Designing a nanobody against a putative Ilumatobacter methyltransferase

The target, a putative methyltransferase from Ilumatobacter: MPQGLRVAESPTGAGRGVFATQPFAAGDEIERCPMLIAEEGNEEELEAGAVGYVFGWGDGQTALALGYGSLYNHSYSPNATTLETKDELVITATRDIAVGEEIYINYMGTAQEGVWFEVLD

The starting nanobody: QVQLVESGGGLVQAGGSLTLSCVASGRTSSNDITGWFRQAPGKEREFVAAINVSLGITNYADSVKGRFTISRDDAKNTVYLQMNSLKPEETAVYYCAAQYPGPYITLDSRYRYWGQGTQVTVSS

Computed backbone of the complex, before any changes:
């Protein structure tokens, strides 16, 4: 079970989300999510079985995040970011997160995507 | 199996406008990221814009922000790239591509499905 996290209905209307049950400081690792990476040729089967929960991974691959990795909701002003290792999705706080706060990532990618300024609201 | 087909490329004068279309067929359109990339002769393929087709969430390269608009028509499984105030250096083959959300969606290597490309030529 991921420590310091709980899944609950998100007030955003996006279904369930991931919430902090302990504080996180900027730079803290929130969760390391093991990835089930589809073998070449099996991508369509994984996508069909987990519609809405799959990630793009590596060189055109598809993967399912374990733990709470597929349950984090989107924000243009997220409080966390994602990093990819060989087989893990690492959720890292980008600012301090209080107990009870929902944890968001940007589904459209990380800071490399023209992010010297925030995405305009 | 997802197939992507671009259309709308052509010749346009500098300062002009052009609309590209990307039509998807297959079973994976509702939660996909659709991205536009372009490749000028002798250059690496570069990110232009992307949209999450189910949520309408967008991202733009800095070089096109304010001039290009990405949008969708859910009923037609089509993503549009409206390109205004075109510059000669934007002459390139434009590709649409598809992938699920994840890290680094501005990198072309992340995208699993690709169209064949459509040529855009911006004359001086």
């Amino acid at each position: 079970m991921p420590q310091g996290l709980r899944v609950a209905e998100s007030p955003t209307g996006a279904g369930r989300g991931v919430f902090a049950t302990q504080p996180f400081a900027a730079g803290d690792e929130i969760e390391r999510c093991p990835m089930l990476i589809a073998e070449e040729g099996n991508e369509e089967e994984l996508e069909a079985g987990a519609v809405g929960y799959v990630f793009g991974w590596g060189d055109g691959q598809t993967a399912l995040a374990l733990g709470y990795g597929s349950l984090y909701n989107h924000s243009y002003s997220p409080n966390a970011t994602t990093l990819e290792t060989k087989d893990e999705l690492v959720i890292t706080a980008t600012r301090d997160i209080a107990v009870g706060e929902e944890i968001y990532i940007n589904y459209m990618g990380t800071a490399q995507e023209g992010v010297w300024f925030e995405v305009l609201d | 199996q997802v197939q992507l087909v671009e259309s709308g490329g052509g010749l346009v004068q500098a300062g002009g406008s052009l609309t590209l279309s990307c039509v998807a067929s297959g079973r994976t359109s509702s939660n996909d990221i659709t991205g536009w990339f372009r490749q000028a002769p002798g250059k690496e393929r570069e990110f232009v814009a992307a949209i999450n087709v189910s949520l309408g969430i967008t991202n733009y390269a800095d070089s096109v922000k304010g001039r290009f608009t990405i949008s969708r028509d859910d009923a037609k499984n089509t993503v549009y790239l409206q390109m205004n105030s075109l510059k000669p250096e934007e002459t390139a083959v434009y590709y649409c591509a598809a992938q699920y959300p994840g890290p680094y969606i501005t990198l072309d290597s992340r995208y699993r499905y690709w169209g064949q490309g459509t040529q855009v030529t911006v004359s001086s």

The target site combines acidic helix residues (E43, E44, E47), a strand-and-loop stretch from V51 to T62, strand residues T82 and E84, and loops bearing H74, Y76 and Y107 to Q112. Numbering runs sequentially along each chain, without an antibody scheme, and CDR1 to CDR3 are the nanobody's binding loops.

Nothing here is assayed: structures and outcomes alike are a model's predictions. Each design makes swaps in the parent sequence, the best nanobody so far.

1. What does Y104→G in CDR3 do? It scores below the starting sequence, which remains the parent. Glycine removes a ring and loosens the loop, but neither version is placed reliably on the target, so contacts offer no explanation.

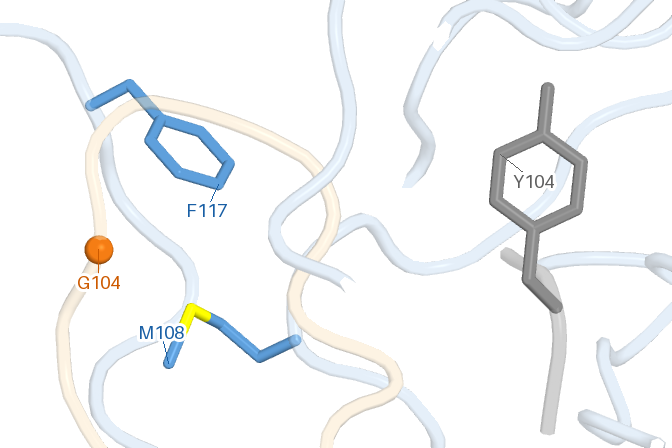
Y104→G near target M108 and F117, with the old binder overlaid on the new pose, the old side chain gray, the new one orange and target residues blue. These views use one predicted model apiece and draw its polar contacts as dashes; some don't hold up in repeat predictions, and the text doesn't count them.

2. How does T58→S + P101→M + R112→K, spanning CDR2 and CDR3, fare? Predicted binding is weaker, and the swaps are dropped. The nanobody's position is still uncertain, so the cause cannot be traced.

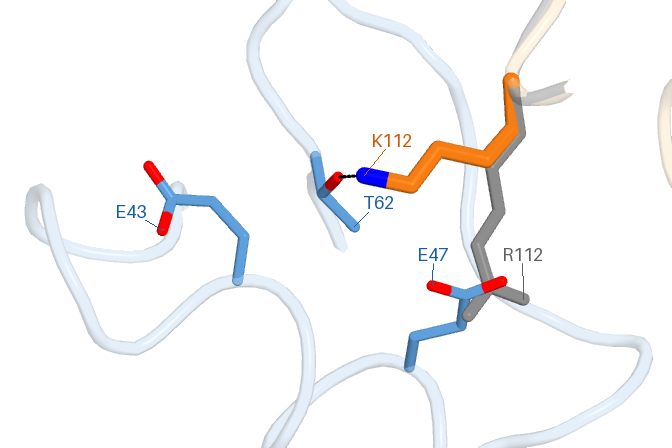
R112→K near target E43, E47 and T62, with the old binder overlaid on the new pose.

3. What about N31→R + I57→P + P103→Q, one swap per CDR? This design scores above the parent sequence and replaces it. A credible pose emerges, in which Q103 hydrogen-bonds to target T82 and rests against target E84. R31 and P57 make no lasting contact. Glutamine's amide, which proline lacks, is a plausible contributor, though the swaps are not separated.

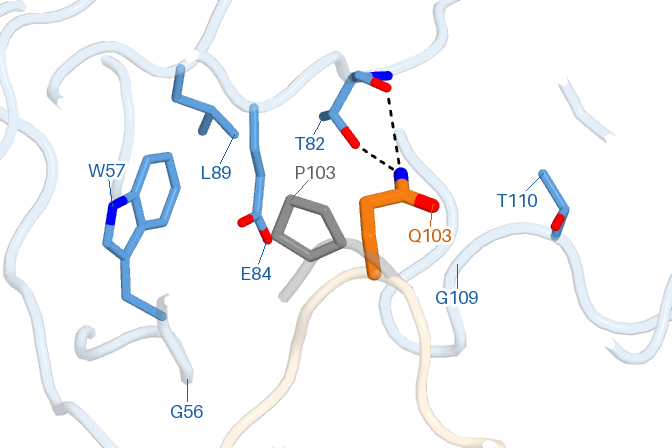
P103→Q with target T82, E84, G109 and T110.

4. What follows from N52→L in CDR2? It is expected to enhance affinity and is kept. Asparagine only grazes target Y107 and M108, whereas leucine nestles against both and against target H74. A nonpolar side chain probably suits this patch of rings and methionine better than an amide.

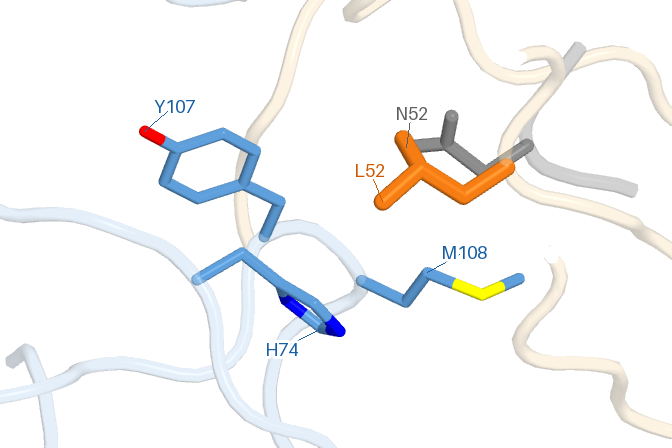
N52→L with target H74, Y107 and M108.

5. Where does G102→N + Y104→I + S109→F in CDR3 land? Below the parent sequence, which stays. N102 adds a hydrogen bond to target G56, F109 meets target D59, and position 104 remains marginal. However, binder Q103 loses its backbone bond to target E84 and its contact with target G109, which may outweigh the additions.

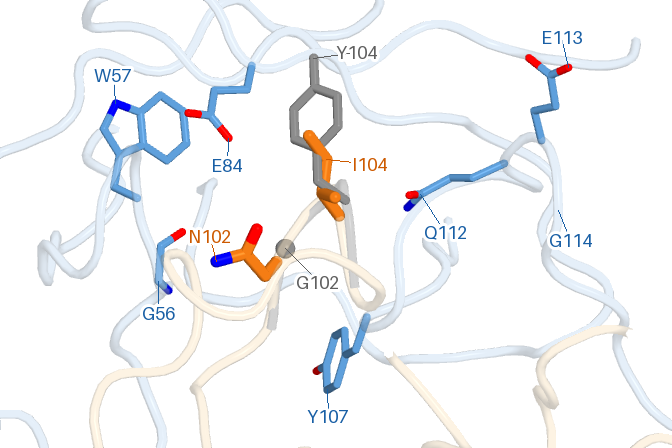
G102→N + Y104→I with target G56, E84, Y107 and Q112.

6. What happens with S29→G + R31→N + L55→F in CDR1 and CDR2? Predicted binding is stronger, making this the parent sequence. Binder F55 keeps leucine's contact with target H74 and also reaches target Y76, a natural partner for a ring. N31 preserves arginine's bond to the target G52 backbone, while G29 stays peripheral. Farther off, binder Y104 and I105 gain backbone bonds to target G109. No single swap can take the credit.

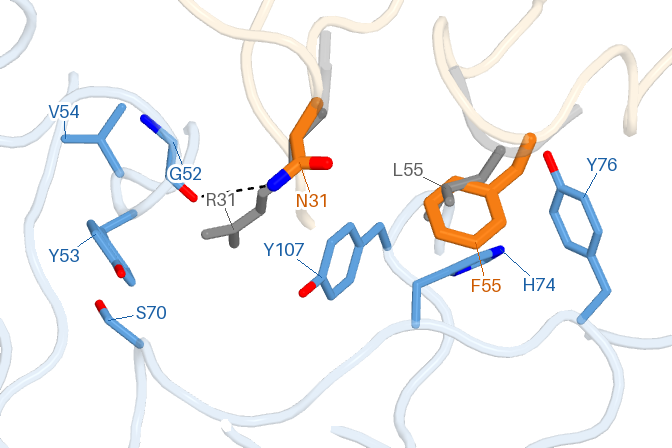
R31→N + L55→F with target G52, H74, Y76 and Y107.

7. How does N31→R + Q99→R + L107→K, in CDR1 and CDR3, compare? It scores about level, so the parent sequence stands. R31 gains contact around target G52 and Y53, R99 gives up glutamine's bond to target Q61, and K107 finds no steady partner. Gains and losses may cancel.

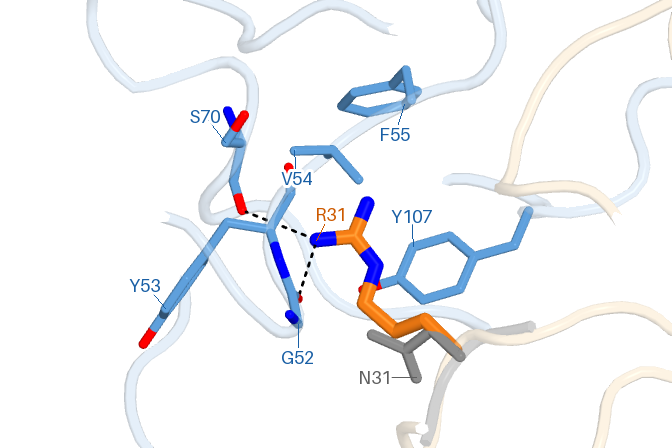
N31→R with target G52, Y53 and Y107.

8. What comes of Y100→W + Y104→G + S109→T in CDR3? The design scores far below the parent sequence and is discarded. W100 still bonds to target E47 but loses tyrosine's hold on target G56 and T62. G104 lets go of target G109 and Q112, while T109 keeps its backbone bond to target G60. The pose shifts, perhaps because a larger ring and a flexible glycine reshape the loop.

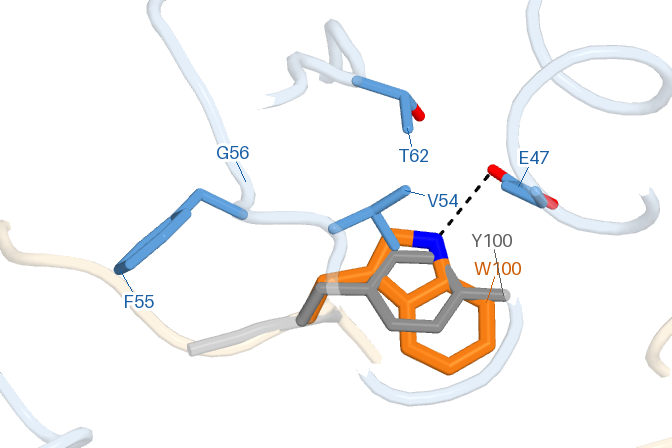
Y100→W with target E47, V54, F55, G56 and T62.

9. What does Q103→P, restoring the original CDR3 residue, do alone? Predicted binding is much weaker, so glutamine stays. Proline still touches target E84, but the hydrogen bonds to target T82, E84, T110 and A111 vanish, as do neighbouring backbone bonds to target G109. Proline cannot donate hydrogen bonds and constrains the backbone, and both traits probably matter here.

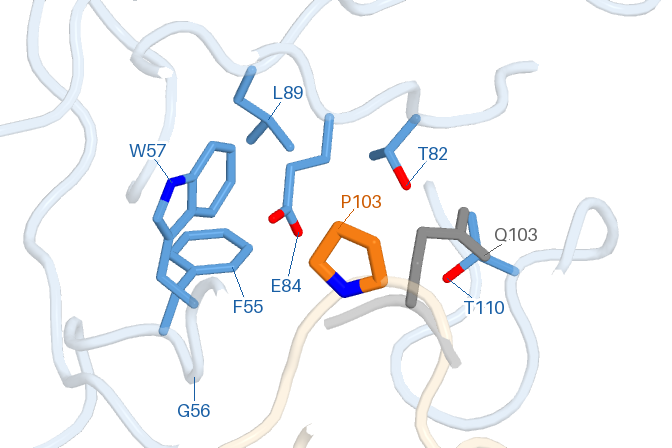
Q103→P with target T82, E84 and T110.

10. And F55→R + P57→I + Q99→G, across CDR2 and CDR3? This set is expected to reduce affinity sharply and is dropped. I57 settles against target H74, Y76 and M108, but R55 abandons the ring's contacts with target H74 and Y76, and G99 loses target G56 and Q61. The new nonpolar contact apparently cannot repay those losses.

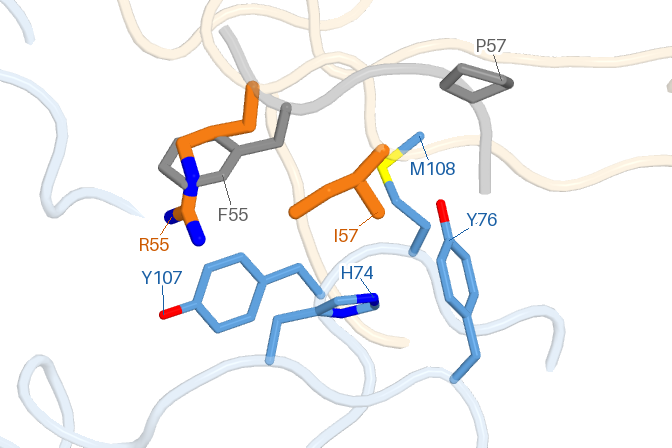
F55→R + P57→I near target H74, Y76 and M108, with the old binder overlaid on the new pose.

11. What is the effect of Q99→R + Y100→G + S109→T in CDR3? It scores below the parent sequence, which is retained. G100 lacks the ring that lies along target V54, F55 and T62 and the hydroxyl that bonds to target E47. R99 again loses target Q61, while T109 holds target G60. The missing tyrosine is a likely cost, though it is not tested alone.

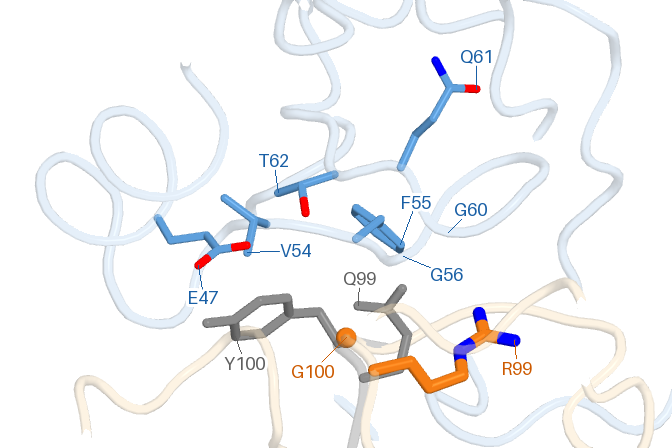
Q99→R + Y100→G with target E47, F55, G56 and Q61.

12. What about S109→T by itself? Predicted binding is weaker, and serine stays. Both residues make the same backbone bond to target G60, but binder Y104 and I105 lose theirs to target G109. Threonine's branch may nudge the loop, yet design 7 loses those bonds without penalty, so contacts do not fully explain this.

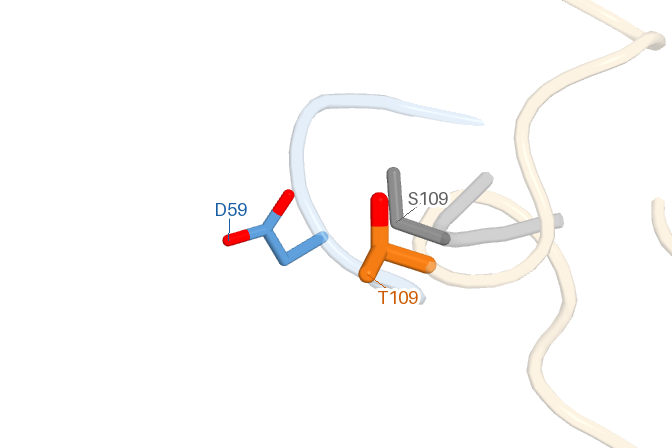
S109→T beside target D59.

13. How does G56→H + N59→S + S109→F, in CDR2 and CDR3, turn out? It is expected to reduce affinity and is set aside. H56 loses glycine's backbone bond to target Y76, possibly because that bond needs glycine's flexibility. S59 only skims target M108. F109 again meets target D59, but binder I105 parts from target G109 and T110.

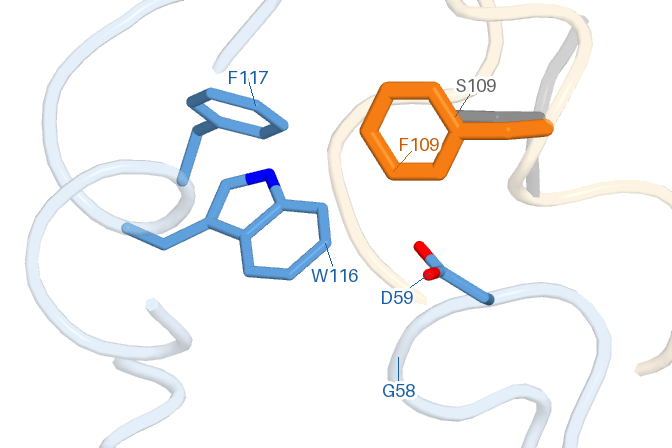
S109→F with target G58, D59, W116 and F117.

14. What does L52→F + N59→L + I105→R, in the same loops, bring? It scores far below the parent sequence and is dropped. The nanobody can no longer be placed with confidence. In the parent, L52 and I105 both lean on target M108, while N59 hardly engages. Extra bulk or charge may disrupt that nonpolar cluster, but this is conjecture.

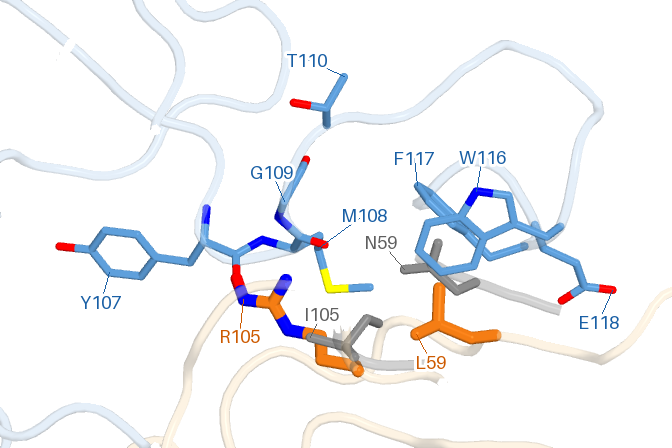
N59→L + I105→R with target Y107, M108, G109 and T110.

15. What does Y113→D in CDR3 change? Predicted binding is weaker, so tyrosine remains. Its hydrogen bond to target E47 disappears, along with the salt bridge from binder R112 to target E43. Aspartate is probably too short, and repelled by this acidic helix.

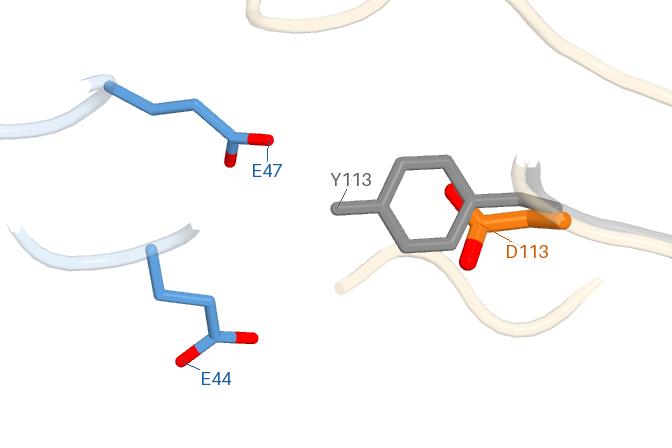
Y113→D with target E44 and E47.

16. Where does Y100→F + R112→G + Y113→R in CDR3 come out? Far below the parent sequence, which is kept. No dependable pose remains. The swaps remove the tyrosine hydroxyls that bond to target E47 and the arginine paired with target E43. Losing this grip on the helix is a plausible cause, and a positive charge at 113 does not rescue the design.

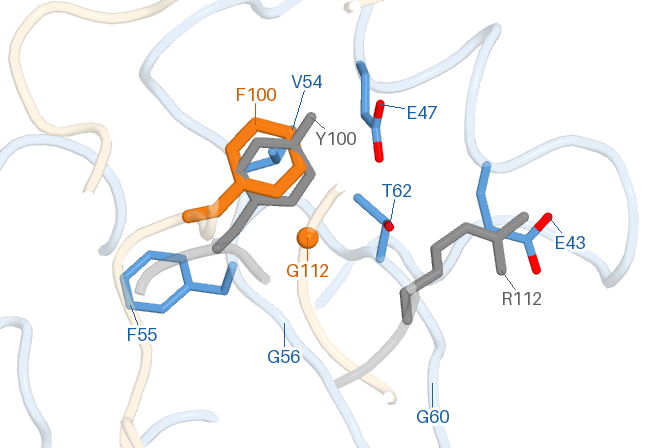
Y100→F + R112→G with target E43, E47, F55 and G60.

The best overall is design 6, which scores far above the start and has a confidently predicted interface. It carries S29→G + N52→L + L55→F + I57→P + P103→Q, with position 31 back at asparagine.

Its sequence: QVQLVESGGGLVQAGGSLTLSCVASGRTGSNDITGWFRQAPGKEREFVAAILVSFGPTNYADSVKGRFTISRDDAKNTVYLQMNSLKPEETAVYYCAAQYPGQYITLDSRYRYWGQGTQVTVSS

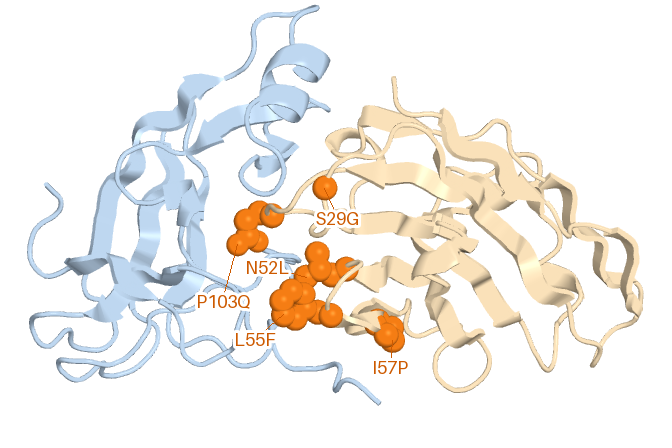
The final complex, with the target pale blue, the binder pale orange and side chains that differ from the start as orange spheres.

The predictions favor a binder whose CDR3 carries most of the interface. Glutamine at 103 bonds to target T82, T110 and A111, while the surrounding backbone pairs with target G56, Y107 and G109. Tyrosines at 100 and 113 and arginine at 112 engage the acidic helix. Leucine at 52, phenylalanine at 55 and isoleucine at 105 together cover target H74, Y76, Y107 and M108.

Single swaps support binder L52, Q103, S109 and Y113; the other preferences rest on contacts and combined swaps. Avoid proline at 103, threonine at 109 and aspartate at 113, and be wary of replacing Y100, enlarging L52 or putting charge at 55 or 105.